The target was a bacterial helix-turn-helix domain-containing protein.

Target sequence: MSNATLDKERLLHRPLTPAEAELARAAQRCLMATLDHSRAAAITVESDDGVTPAISVPPAALRLIADLLGALSEGKPVALMPARQELTTVEAANLLNVSRPFLIKEIEAGRLPHRMVGTHRRIAFEDLQRYREKTMAQRHQALQAMADDLREQGLNY

Starting binder sequence: MEELKRLLEYIERKIEEAKKNPDKASEILRILFEEVREAMDKYGISVRVLREKIEETDDKMTALHIIEDYVRLVIRRLEAMARR

A model of the two together, with the target as the first chain:
């Protein structure tokens, strides 16, 4: 029950074989070369039975496909999630590795957007990702400043 | 050095406490900062920049992790300086 949203990530569950990774990388390179020239994009599918008619494809969709192929070729786990994917407070808390009461306090403070479905809170996955990016950026910027300061105080390296 | 490693373990435990009990996060942050300041005084290290970064951070959990990151960084730098 609590993991129903995460089950949709099964769309790409296993790593590619080395041969499949080579094909994915070759396909990625072809798509990127096409996108670099900013031409109208069309694709065909060639099989043992022949070649399909060319079908126009939005360049943004090809960029997404190329990014996916690159990740797969590197053995990275990949999940496809709709931009409007919504999480329960339990799911969001688990992804952030915090307690549910902690997550609710972040929502009440206005730092994490939500909406109500009846009596239940829902968090857009993209809002959770922006929250994570903001907190990680703050930590990174602080770490850089502190490392510089310690170096100036004589703690090099 | 052993004191700093014990401090880091203490910080890690208090961060877990703050995750479970968010109403205590501000108090935990205040306590941890003071403990780190006192420890850094023993090494002659100013915590001015740490204080600035904590104060400009609006999320208490992020501030707690900044303190954790700081102590880890100091330990690594001191160990590197002592290496033979």
């Amino acid at each position: 029950m609590s993991n129903a949203t995460l089950d949709k990530e099964r769309l790409l569950h296993r790593p590619l074989t080395p041969a499949e990774a080579e094909l994915a990388r070759a396909a990625q390179r072809c798509l990127m070369a096409t996108l670099d020239h900013s031409r109208a994009a069309a694709i065909t599918v060639e099989s043992d039975d022949g070649v399909t008619p060319a079908i126009s494809v939005p360049p943004a969709a090809l960029r997404l496909i190329a990014d996916l192929l690159g990740a797969l070729s590197e053995g990275k786990p990949v999940a496809l999630m709709p931009a409007r994917q919504e999480l329960t407070t339990v799911e969001a808390a688990n992804l952030l590795n915090v307690s549910r009461p902690f997550l609710i306090k972040e929502i009440e403070a206005g730092r994490l957007p939500h909406r109500m479905v009846g009596t239940h809170r829902r968090i857009a996955f993209e809002d959770l990702q922006r929250y994570r990016e903001k907190t990680m950026a703050q930590r990174h910027q602080a770490l850089q400043a502190m490392a510089d300061d310690l170096r100036e105080q004589g703690l090099n390296y | 050095m052993e004191e700093l490693k014990r401090l880091l373990e203490y910080i890690e435990r208090k961060i877990e406490e703050a995750k479970k009990n968010p109403d205590k996060a501000s108090e935990i942050l205040r306590i941890l900062f003071e403990e780190v300041r006192e420890a850094m005084d023993k090494y002659g290290i100013s915590v001015r920049v740490l204080r600035e970064k904590i104060e400009e951070t609006d999320d208490k959990m992020t501030a707690l992790h900044i303190i954790e990151d700081y102590v880890r960084l100091v330990i690594r730098r001191l160990e590197a300086m002592a290496r033979r």

All structures and binding outcomes described here were computed, not measured in experiments.

## Variant 1

Together, the binder substitutions I31E, H65E and R77I were predicted to be harmless, and the starting design remained the parent sequence. In helix 4, E65 added a salt bridge to target R139. I77 traded arginine's hydrogen bonds to the target backbone for packing on L150, kept touching L155 and Y157, and removed a positive charge near target R151. Gains and losses may have cancelled. Position 31 had no stable target contact either way.

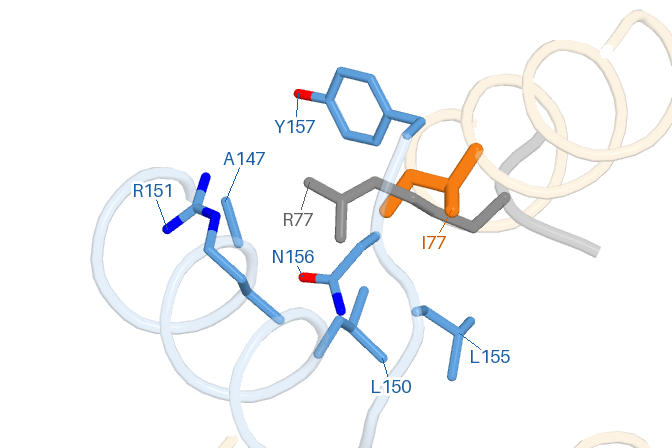
R77I near target L150, R151, L155 and Y157, with the old side chain gray, the new one orange and target residues blue. Only one of the repeated predictions is pictured each time, with dashes for its possible hydrogen bonds; the discussion ignores those that don't recur across predictions.

## Variant 2

Predicted binding was weaker with D23Y, R77D and L78E. Y23, in helix 2, gave up a salt bridge to target K105. In helix 4, D77 only grazed the target, while positions 78 and 81 stopped packing against target L155. Two carboxylates probably suited this largely nonpolar patch poorly, though the lost bridge could also have mattered.

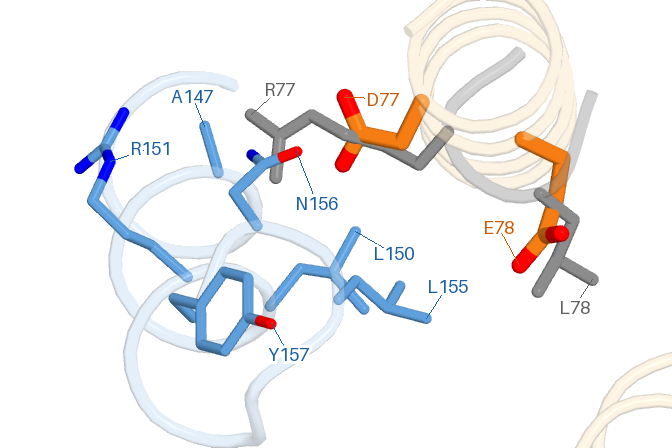
R77D and L78E beside target L150, L155 and Y157.

## Variant 3

K20H, P22L and V49H were predicted to be very harmful. In the parent sequence, P22 in helix 2 rested against target P101, F102 and K105, and V49 in helix 3 against target A145, M146 and D149. Larger side chains may have disturbed either patch, but the variant could not be placed reliably enough to tell.

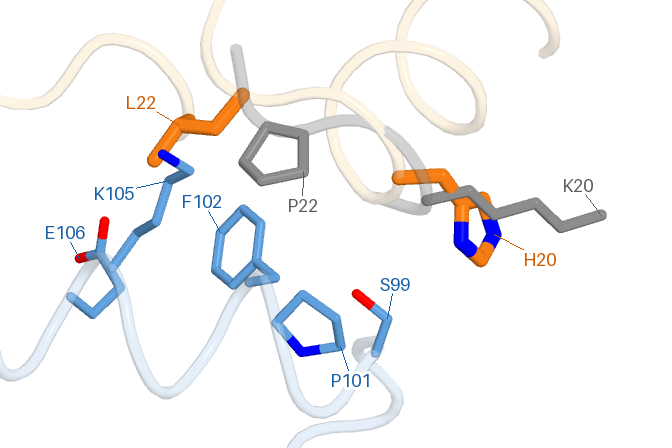
P22L and K20H with target S99, P101, F102 and K105.

## Variant 4

Combining R48A with L78H weakened predicted binding. Helix 3 lost the marginal contact of R48 with target D149, and H78 only brushed target L155, where leucine had packed. Reduced charge attraction or poorer nonpolar packing could have been responsible, although variant 1 had lost the same leucine contact without a net cost.

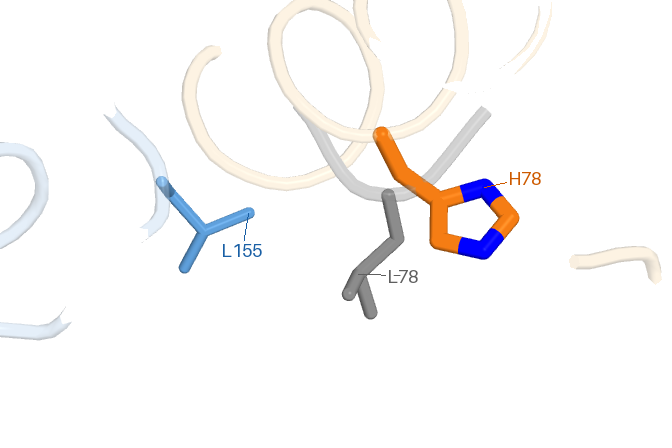
L78H next to target L155.

## Variant 5

With P22R, I66W and R77W, predicted binding was far weaker. The model found no dependable arrangement for the complex, leaving the new contacts unknown. I66, in helix 4, had fitted against target R139, A142 and M146, where tryptophan may have been too bulky, but all three substitutions altered interface positions.

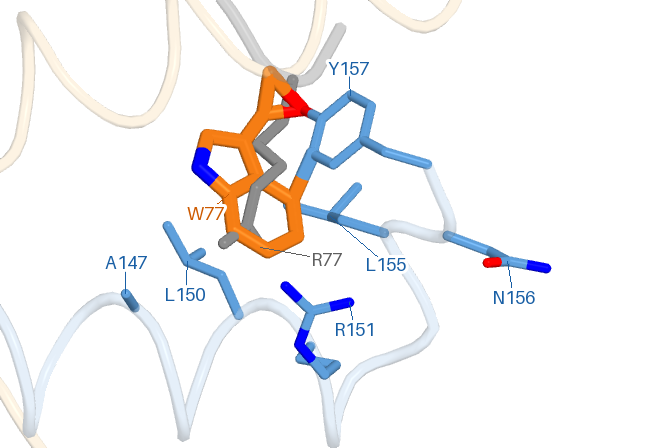
R77W with target A147, L150, L155 and Y157.

## Variant 6

G44E, S46T and R77M left predicted binding essentially unchanged and were not kept. In the binder loop before helix 3, E44 stayed peripheral and T46 preserved the backbone hydrogen bond to target Q153. M77 replaced arginine's hydrogen bonds with broader packing across target A147, L150, L155 and Y157, again suggesting that a nonpolar side chain could serve here.

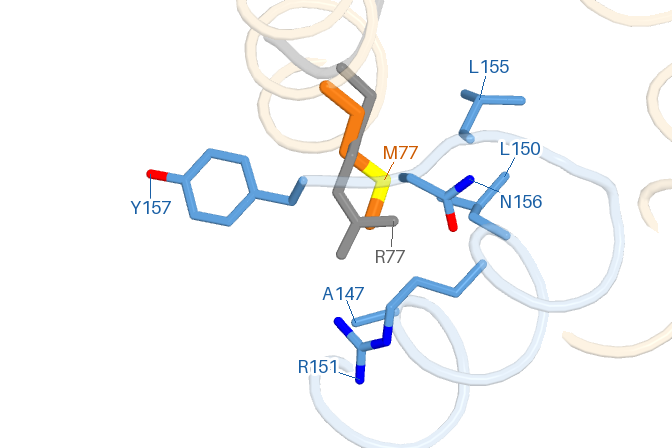
R77M among target A147, L150, L155 and Y157.

## Variant 7

The set V49F, I66V and M81S was predicted to be harmful. F49 reached the same target residues as valine, but its neighbor L50 lost contact with target M146. In helix 4, the shorter V66 and S81 no longer packed against target R139 and L155, respectively. Thinner packing at several sites plausibly outweighed a new contact between binder R84 and target Y157.

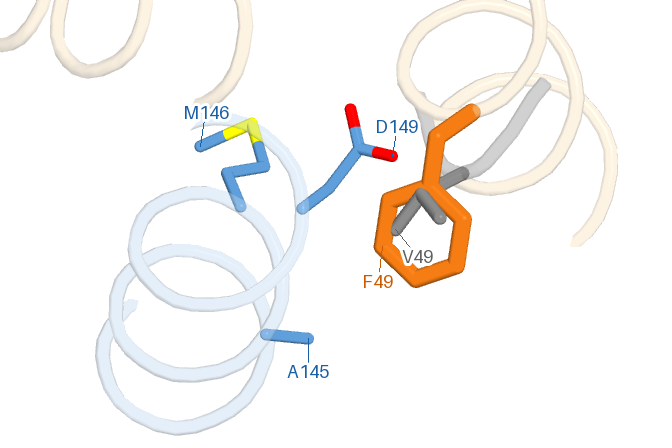
V49F facing target A145, M146 and D149.

## Variant 8

K20Q, T62V and H65Y gave stronger predicted binding, and this variant became the parent sequence. Q20, in helix 1, formed a backbone hydrogen bond to target S99. In helix 4, swapping threonine's hydroxyl for a methyl group turned glancing contacts into packing of V62 on target T135 and Q138, while Y65 stayed against target R139. Binder D59 also gained a salt bridge to target R111. Any of these changes could have contributed.

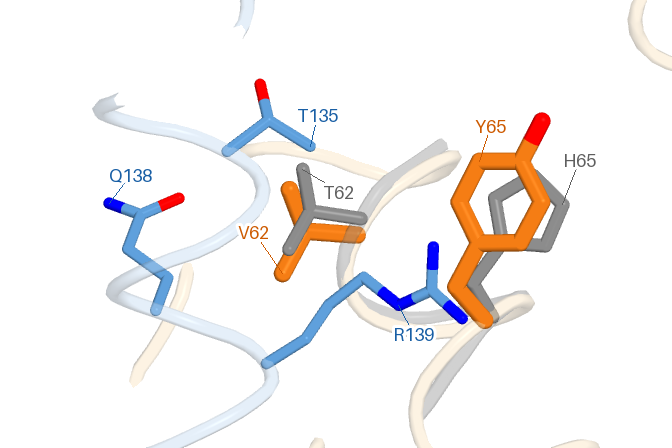
T62V and H65Y alongside target T135, Q138 and R139.

## Variant 9

Against the new parent sequence, E27A, K53A and Y65E made predicted binding weaker. K53, in helix 3, had packed on target A142 and A145, probably through its long hydrocarbon stem, whereas alanine scarcely reached A142. Binder Q20 also lost its hydrogen bond. E65 formed a salt bridge with target R139, which evidently did not compensate, and position 27 stayed out of the interface.

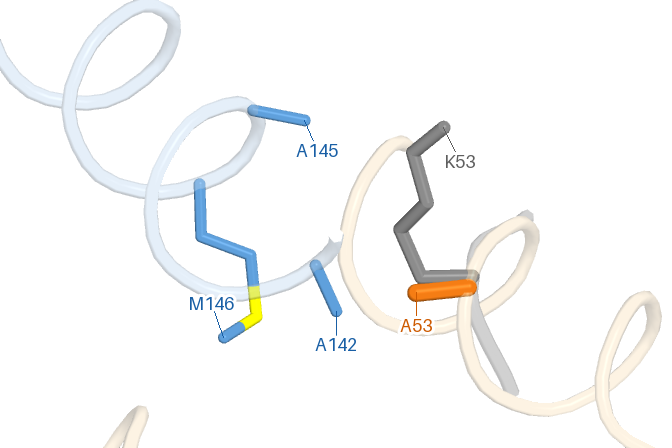
K53A opposite target A142, A145 and M146.

## Variant 10

G44S, D58L and D59L, all in binder loops, were predicted to be severely harmful, and no trustworthy bound structure emerged. Both aspartates had formed salt bridges with target R111, which leucine cannot do. Removing them seemed a likelier cause than changing G44, which had only skimmed target Q153.

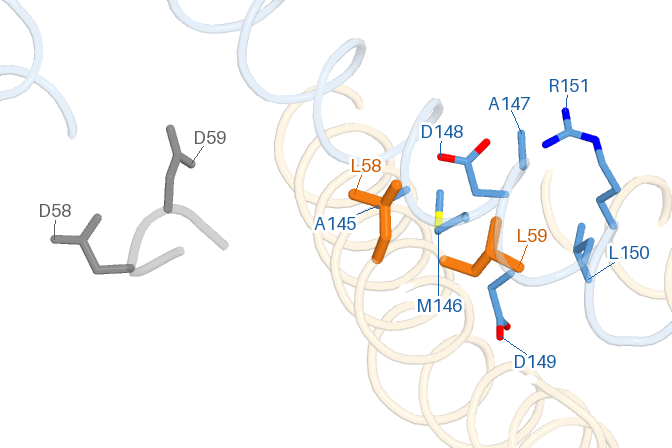
D59L and D58L, with the variant laid onto the parent sequence's pose and target residues A145 through R151 drawn.

## Variant 11

Predicted binding became weaker after E16R, Y65V and R77G. R16, in helix 1, lost a faint contact with target N97, and V65 still lay against target R139. G77 gave up both arginine's hydrogen bonds and its packing on target L155 and Y157. Unlike isoleucine or methionine, glycine offered no side chain in exchange, which may explain the decline.

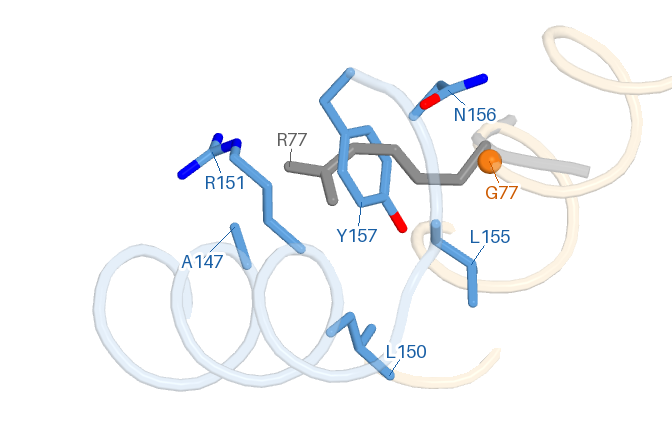
R77G near target L155, N156 and Y157.

## Variant 12

A18M, D59A and L78P produced much weaker predicted binding, with the binder's placement too uncertain to read contacts. Alanine could not keep the D59 salt bridge to target R111, and proline probably distorted helix 4 near target L155. M18 also added bulk to helix 1 near target F102, so the cause remained unresolved.

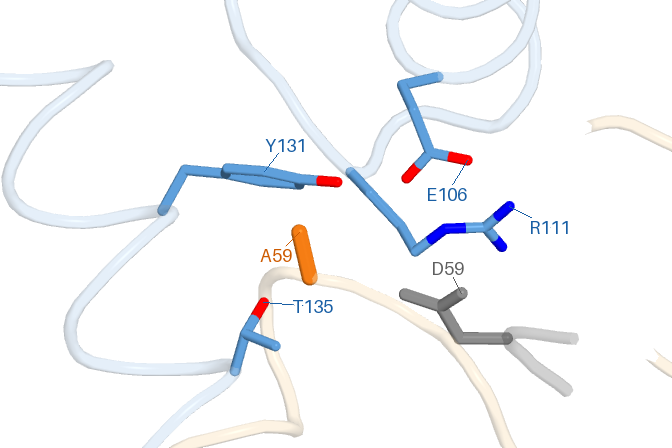
D59A, with the variant laid onto the parent sequence's pose, shown with target E106, R111, Y131 and T135.

## Variant 13

The pair P22Y and I66F was predicted to be harmless but was not carried forward. Y22 retained target F102 and K105 while losing P101, and F66 shifted from target M146 toward Q138 and R139, keeping A142. Binder Y65 gained a contact with target T135 as binder D23 lost its salt bridge. Both sites apparently accommodated an aromatic ring by exchanging contacts.

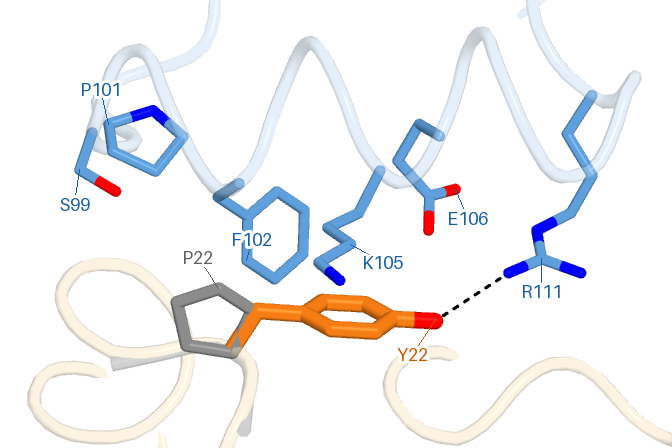
P22Y beside target P101, F102 and K105.

## Variant 14

M61L and M81R, both in helix 4, were predicted to be helpful and entered the parent sequence. L61 packed against target F102 as methionine had. R81 left target L155 to hydrogen-bond with the backbone of G154 and lie against Y157. A long hydrogen-bond donor plausibly suited this loop's exposed carbonyls, although neither substitution was tested alone. Binder K19 also gained a hydrogen bond to the backbone of target N97.

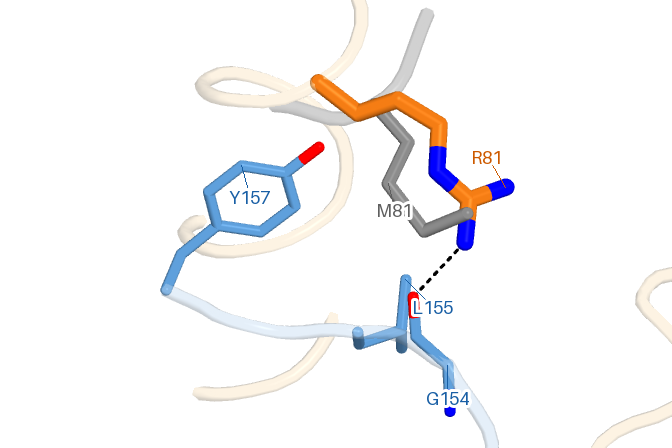
M81R with target G154, L155 and Y157.

## Variant 15

L61V with L73W made predicted binding far weaker. V61 still touched target F102, and W73, further along helix 4, kept leucine's target partners L143, A147 and L150. Elsewhere, binder K53 lost target A145, and binder R77 lost its hydrogen bond to target L155. Tryptophan may have wedged the helices apart, but these modest contact changes did not explain so large a drop.

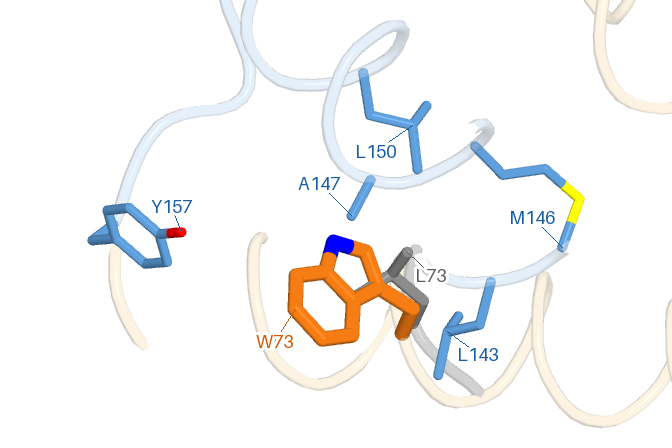
L73W against target L143, A147 and L150.

## Variant 16

Predicted binding was stronger with D59Q, R76S and R77I, and all three were kept. In the loop before helix 4, Q59 gave up the salt bridge to target R111 but still packed there, removed a negative charge beside target E106, and hydrogen-bonded to target E106 and Y131. S76 made a hydrogen bond to target Y157, where arginine had made no lasting contact. I77 packed along target L155, N156 and Y157 without placing a charge near R151. Relief of repulsion and new hydrogen bonds may both have helped.

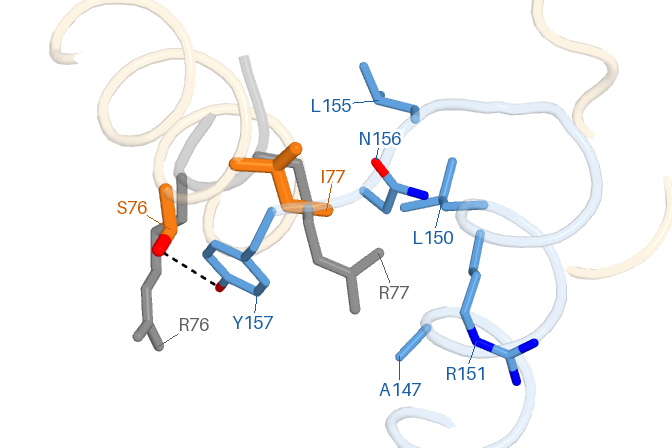
R77I and R76S near target R151, L155, N156 and Y157.

## What the predictions favored

Variant 16 was the best design overall, with far stronger predicted binding than the start. It carried K20Q, D59Q, M61L, T62V, H65Y, R76S, R77I and M81R, and its interface was modelled with confidence.

Final binder sequence: MEELKRLLEYIERKIEEAKQNPDKASEILRILFEEVREAMDKYGISVRVLREKIEETDQKLVALYIIEDYVRLVISILEARARR

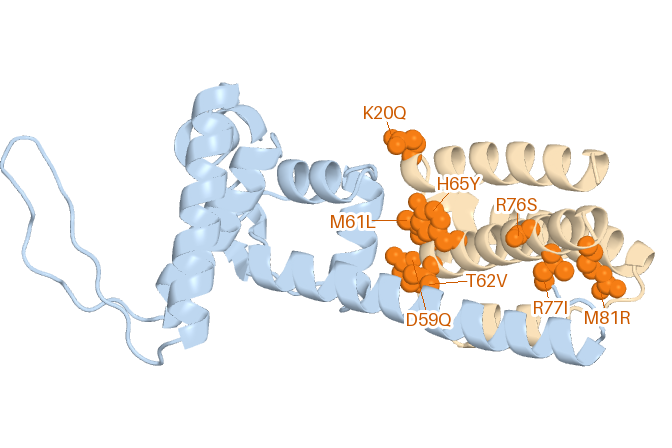
The whole final complex, with the target pale blue, the binder pale orange and side chains that differ from the start as orange spheres.

The predictions favored a largely nonpolar binder face along the target helix from T135 to L150. Binder V49, L50, V62, I66, L73 and V74 supplied medium-sized aliphatic side chains, supported by K53, Y65 and Y70, while P22 and L61 covered target F102. Around this core, binder D23, D58 and D69 paired with target K105, R111 and R139, and a neutral amide at binder position 59 suited the mixed charges of target E106 and R111. Binder K19, Q20 and S46 added backbone hydrogen bonds. At the target's terminal loop, the favored combination was a small hydroxyl at binder position 76, a nonpolar side chain at 77 and a long hydrogen-bond donor at 81.

Because substitutions came in groups, the warnings were less certain. The predictions argued against acidic residues at binder positions 77 and 78, glycine at 77, proline within helix 4, tryptophan at 66 or 73, trimming K53, and nonpolar replacements at 58 and 59.